User: The target is the bacterial transcriptional repressor NrdR: MRCPFCGHEDSQVKDSRPTEDGAAIRRRRQCEGCAARFTTFERIQLRDLTVIKSEGGGTKREAFDRDKLLRSVSIAARKRPIDAVMLEKLVSGIQRRLETTGETEVSSKRIGEMVMDGLKGLDSVAYIRFASVYRDFSEAKDFEDFAGSVEEVGRG
The starting minibinder is: QESEEERERRRRLLKKMLRFFAISMKIFFESGADEEDIKEFIEHFMLYVEKFGDSEEIKELAEMLEKMKKMDKEELKEELKVIKAMIDEL

Predicted complex (target, then binder):
């Protein structure tokens, strides 16, 4: 593993523990070249996934970024009584579902819908926060659909 | 006729926006969200209100939301009653 500080390729693993959701192994490393310490995560990746965004009359492609998705969900869940392990499990479950479809490309809209479905069952505030940032309400119909979903949560 | 049709469309949109806002505020209150979380939601909602144009009704809603950002929880609950009455009139 190349050291992010000095570029030396050898490091010693000082500690290995599964993450709280069990989906990865967290390894604490020390560079043999400069003695710097850093952490690595070892995750199963069944395939490479490409995210497709349709915006502004064009199509954009970017690699699926698990950490980006987890950050977005974590921001929506801040100050809410949601265990960090639950968020890790949600993101890992979404990634696994996408990886097992046999498709290499997935729309950002589908990913957002999967997150919203998961959050709807966990916390209404986190759901509304995520949906309000993630959805593009460029038309009245999009807004009406979102309002209907919020009404369903409000009944509970 | 075009002007009347556009006005009806904007009125319908305004009603949907206010209804969404009222339901979301109810959920926030019932879920124990603190004032900072509620004010942040109001801030995001204002961005959506501004996307739908600059009609007098939209400007009035934006001004009301701006005042609501400065209210405490109890004041917000009273203001929500005003919003519910506005929805009923639309």

Model: Every structure and binding outcome here is computed, not measured.

User: Binder I23 touches target V150 and E151, F28 touches V125 and I128, F45 touches F143, and F52 touches E139. Does swapping I to L at position 23, F to L at 28 and 45, and F to Y at 52 hurt binding?

Model: Yes, predicted binding suffers, and no reliable pose emerges. The smaller leucines may cover the target's hydrophobic surface less well, but no swap is isolated.

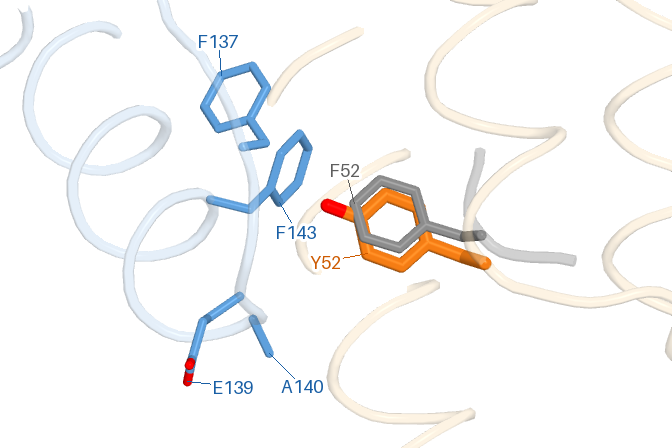
F to Y at position 52 near target F137, E139 and F143, with the old side chain gray, the new orange and target residues blue. Here and below, any dashes link polar atoms that lie close in one sampled model; some don't hold up in repeat predictions, and the text doesn't count them.

User: Binder E40 forms a salt bridge with target R78. How does binding shift, if at all, with E to R at position 40?

Model: It shifts downward in the prediction, and the pose is uncertain. Arginine probably turns attraction to R78 into repulsion.

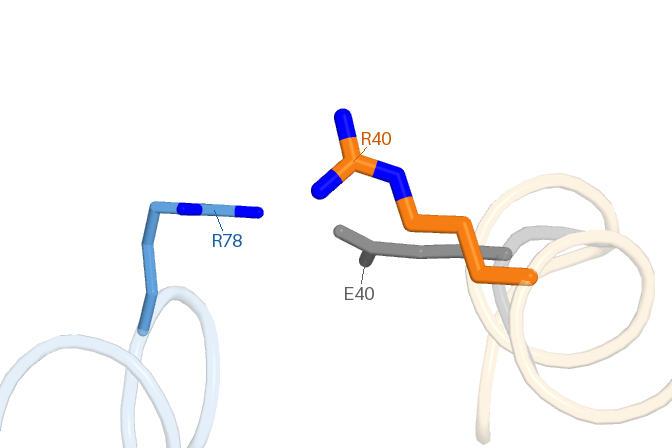
E to R at position 40 beside target R78.

User: Binder R19 pairs with target E151, S31 hydrogen-bonds to R80's backbone, and D37 pairs with K79 and R129. With R to P at position 19, S to L at 31 and D to L at 37, does the binder hold on differently?

Model: Yes, it is predicted to lose hold, with no dependable placement. Proline may distort the first helix, and leucine cannot replace those polar bonds.

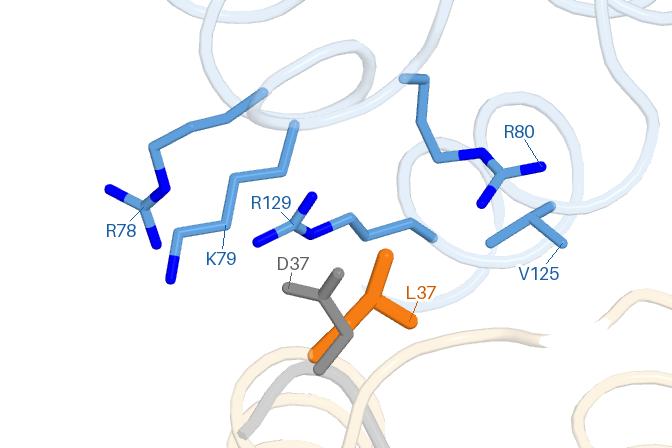
D to L at position 37 near target K79 and R129.

User: Binder K16 rests against target E144. Indicate whether K to Y at position 16, R to E at 19, D to S at 37 and E to M at 40 together raise, lower or preserve binding.

Model: They lower predicted binding and leave the pose unresolved. Losing the acids that face target R78, K79 and R129 is one plausible cause.

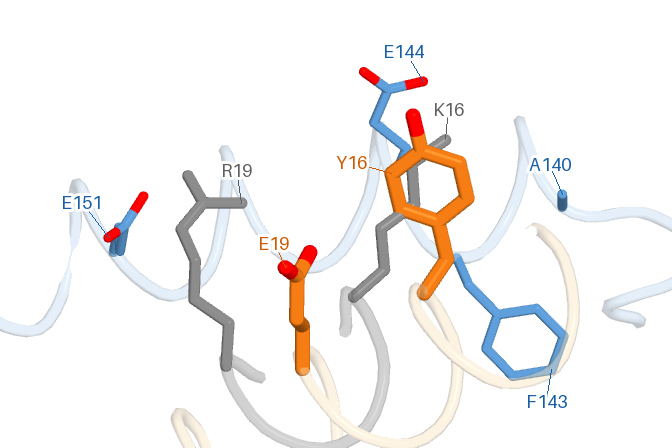
K to Y at position 16 and R to E at 19 near target E144 and E151.

User: Binder F20 touches target F143, F146, A147 and V150, and K51 pairs with D136. Does K to R at positions 16 and 51, with R to E at 19 and F to Y at 20, enhance binding?

Model: No, computed binding is about the same. Binder E19 loses the E151 bridge and Y20 keeps only F146 and V150, while R16 adds F143 and R51 adds a hydrogen bond to F137's backbone. Gains may offset losses.

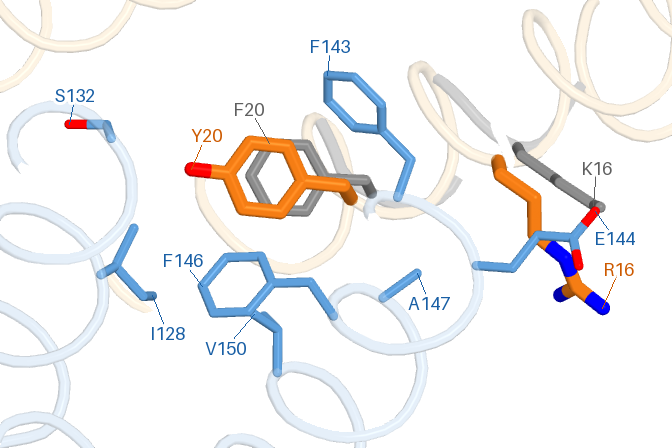
F to Y at position 20 and K to R at 16 near target F143, E144, F146 and V150.

User: Binder I27 and F41 both contact target I128, and I27 also meets S124. Does K to Q at position 16, I to M at 23, I to E at 27 and F to V at 41 hurt binding?

Model: Yes, modelled binding falls, without a trustworthy pose. A new charge and a smaller side chain may both suit hydrophobic I128 poorly.

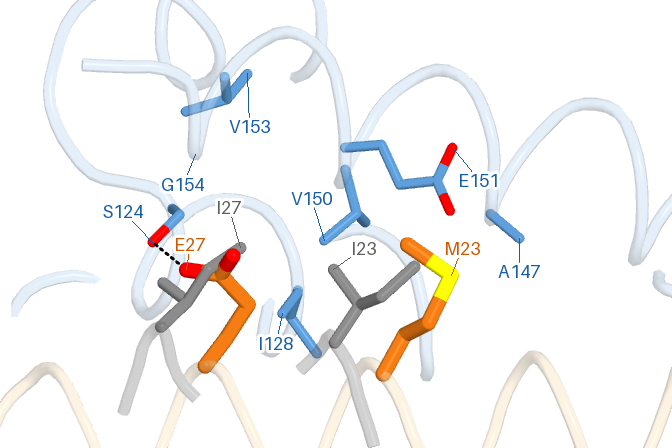
I to E at position 27 and I to M at 23 near target S124, I128 and V150.

User: Binder S24 touches target I128, loop residue D34 pairs with K79, and E36 grazes K79. How does binding shift with S to G at position 24, D to E at 34, E to L at 36 and F to L at 45?

Model: It hardly shifts in the prediction, though an uncertain pose makes this weak evidence of tolerance. The starting design remains the running best.

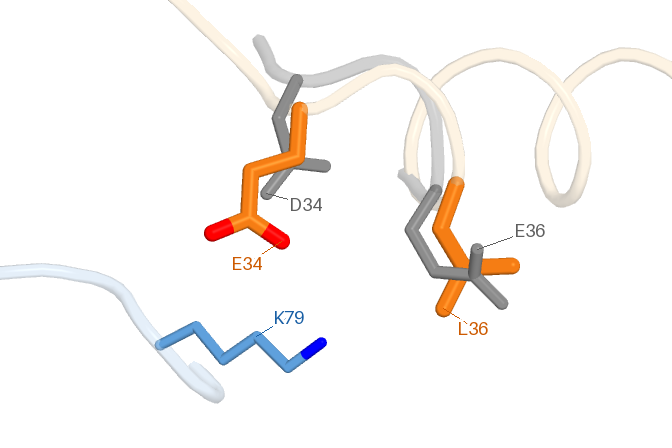
D to E at position 34 and E to L at 36 near target K79.

User: Binder M17 lies against target F143. With K to A at position 16, M to Y at 17, I to A at 23 and F to Q at 52, does the binder hold on differently?

Model: Yes, it is predicted to hold on far better, and this becomes the running best. Binder A16 touches F143 and E144, Y17 keeps F143, A23 keeps V150 and E151, and Q52 brushes F137. The alanines may let the first helix sit closer, though the swaps share the credit.

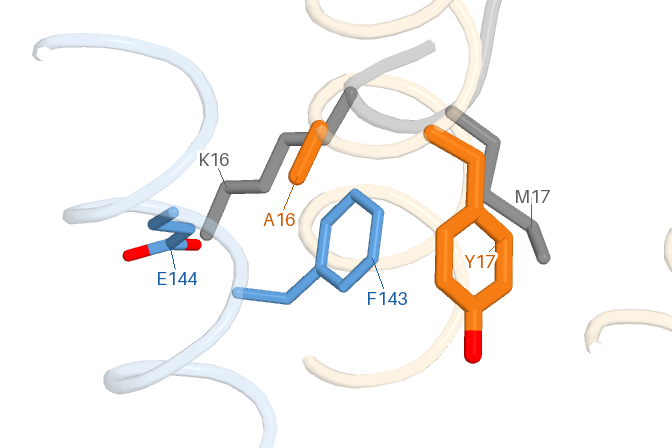
K to A at position 16 and M to Y at 17 near target F143 and E144.

User: Binder R9 skims target A140, R19 still pairs with E151, and F20 keeps its contacts. Indicate whether R to T at position 9, R to M at 19 and F to Y at 20 raise, lower or preserve binding.

Model: They lower predicted binding sharply, leaving no credible pose. An earlier design tolerates Y20 and losing the E151 bridge, so the cause is unclear.

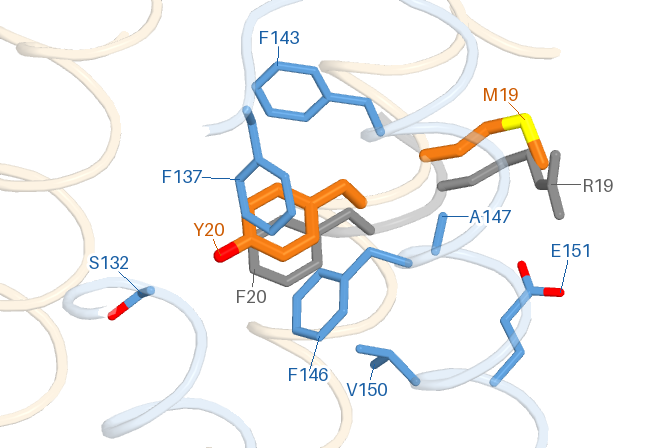
F to Y at position 20 and R to M at 19 near target F143, F146 and E151.

User: Binder S24 still touches target I128. Does S to V at position 24 alone enhance binding?

Model: No, it greatly reduces expected binding. Valine keeps I128, but binder D37 loses its bridge to K79. The branched side chain may be too bulky in these surroundings.

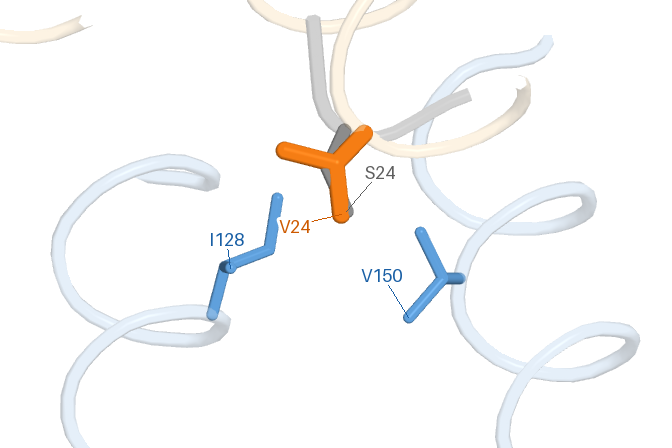
S to V at position 24 near target I128 and V150.

User: Binder Y17 and F20 both meet target F143, and K26 grazes G154. Does Y to M at position 17, F to A at 20 and K to E at 26 hurt binding?

Model: No, it helps in the prediction, giving a new running best. Binder M17 keeps F143, A20 touches F143 and A147, and E26 has no steady contact. Binder R12 and A16 gain A140, and L13 gains F143. Less bulk may let that end of the helix settle in.

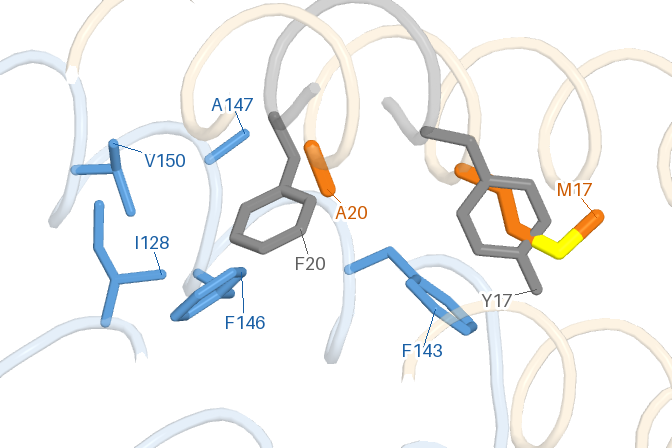
F to A at position 20 and Y to M at 17 near target F143, F146 and A147.

User: Binder L13 now contacts target A140 and F143. How does binding shift with L to A at position 13?

Model: Predicted binding shifts far downward. Alanine keeps only A140, binder F45 also loses F143, and Q52 loses a hydrogen bond to F137's backbone. Leucine's reach probably holds this hydrophobic cluster together.

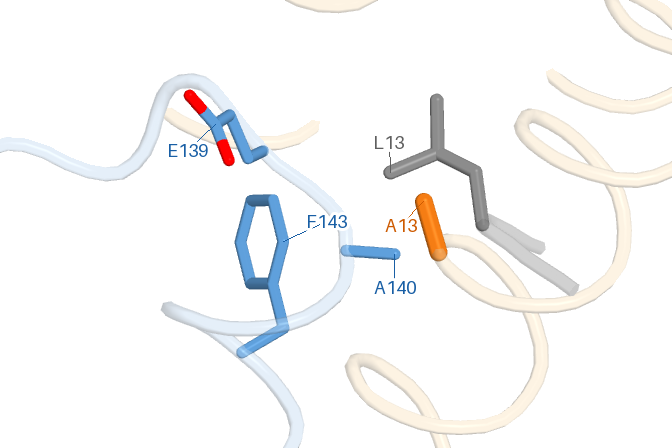
L to A at position 13 near target A140 and F143.

User: Binder R12 pairs with target E144, A16 touches A140, F143 and E144, and D34 pairs with K79. With R to H at position 12, A to F at 16 and D to Y at 34, does the binder hold on differently?

Model: Yes, its modelled hold is much weaker and its placement unreliable. Phenylalanine may crowd a tight spot, while the other swaps remove charges used in salt bridges.

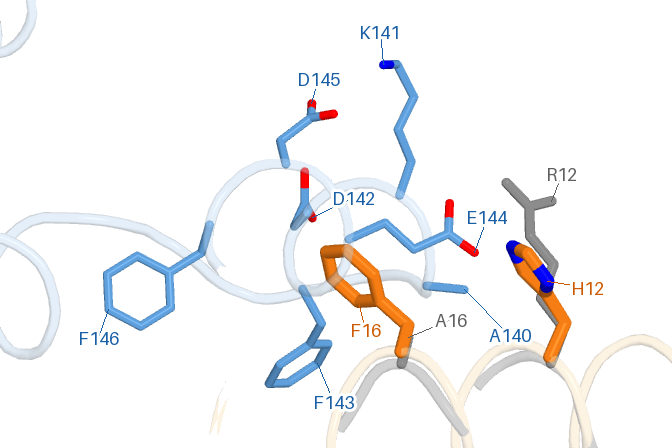
A to F at position 16 and R to H at 12 near target A140, F143 and E144, with the variant laid onto the earlier design's pose.

User: Binder Y48, on the second helix, touches target S132, F137 and F143 and hydrogen-bonds to the backbone of S132 and R135. Indicate whether Y to K at position 48 raises, lowers or preserves binding.

Model: It raises predicted binding, and this becomes the running best. Lysine bonds to the backbone of V133 and R135 and keeps F137, while binder D37 gains a bridge to R78. A flexible amine likely suits the backbone carbonyls where this target helix ends.

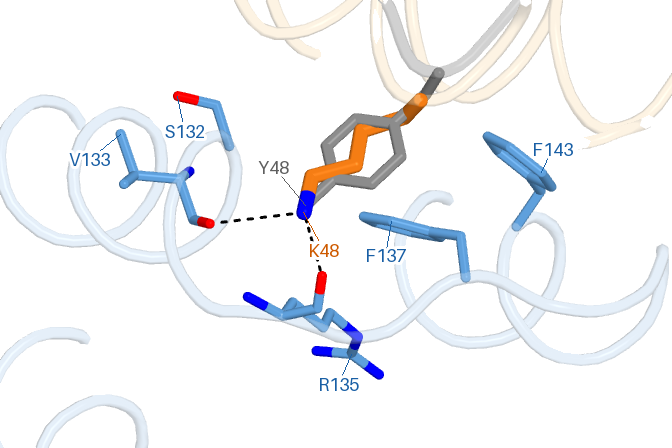
Y to K at position 48 near target V133, R135 and F137.

User: Binder S24 touches target I128, S31 brushes R80 and V125, and A33 has no steady contact. Does S to V at position 24, S to K at 31 and A to V at 33 enhance binding?

Model: No, computed binding is essentially unaltered, so the running best stays. Binder V24 adds F146 and V150, and K31 and V33 touch V125, but I27, F41 and H44 lose contacts. Valine may be tolerated now because neighboring position 20 is smaller, though other residues differ too.

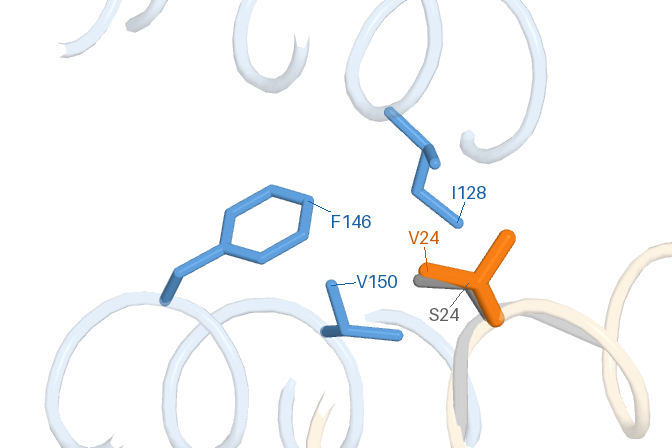
S to V at position 24 near target I128, F146 and V150.

User: Which design is best overall, and what does this target want?

Model: The design that introduces K48 is best, with a confidently modelled interface and far better predicted binding than the start. It carries A16, A20, A23, E26, K48 and Q52: QESEEERERRRRLLKAMLRAFAASMEIFFESGADEEDIKEFIEHFMLKVEKQGDSEEIKELAEMLEKMKKMDKEELKEELKVIKAMIDEL

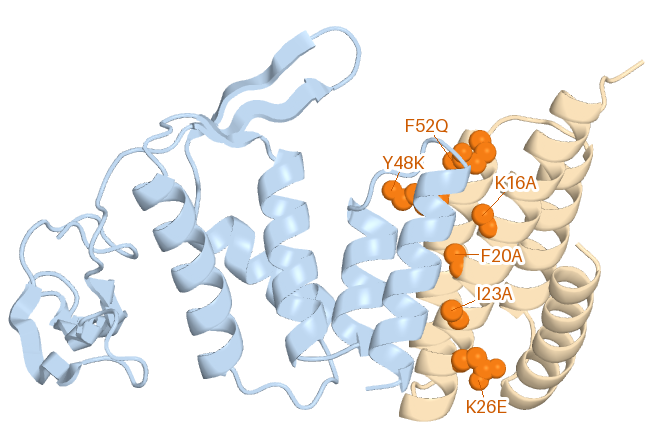
The final complex, target pale blue and binder pale orange, with side chains that differ from the start as orange spheres.

The predictions favor hydrophobic binder residues L13, M17 and F45 around target F143, and I27, F28 and F41 around I128. They favor alanines at binder positions 16, 20 and 23, though these are only tested alongside other swaps.

Around that core, they favor binder acids at 34, 37 and 40 facing target R78, K79 and R129, arginines at 12 and 19 facing E144 and E151, and lysine at 48 for the target's backbone. They argue against shrinking binder L13, placing a positive charge at 40, or adding bulk at 24 while position 20 is large.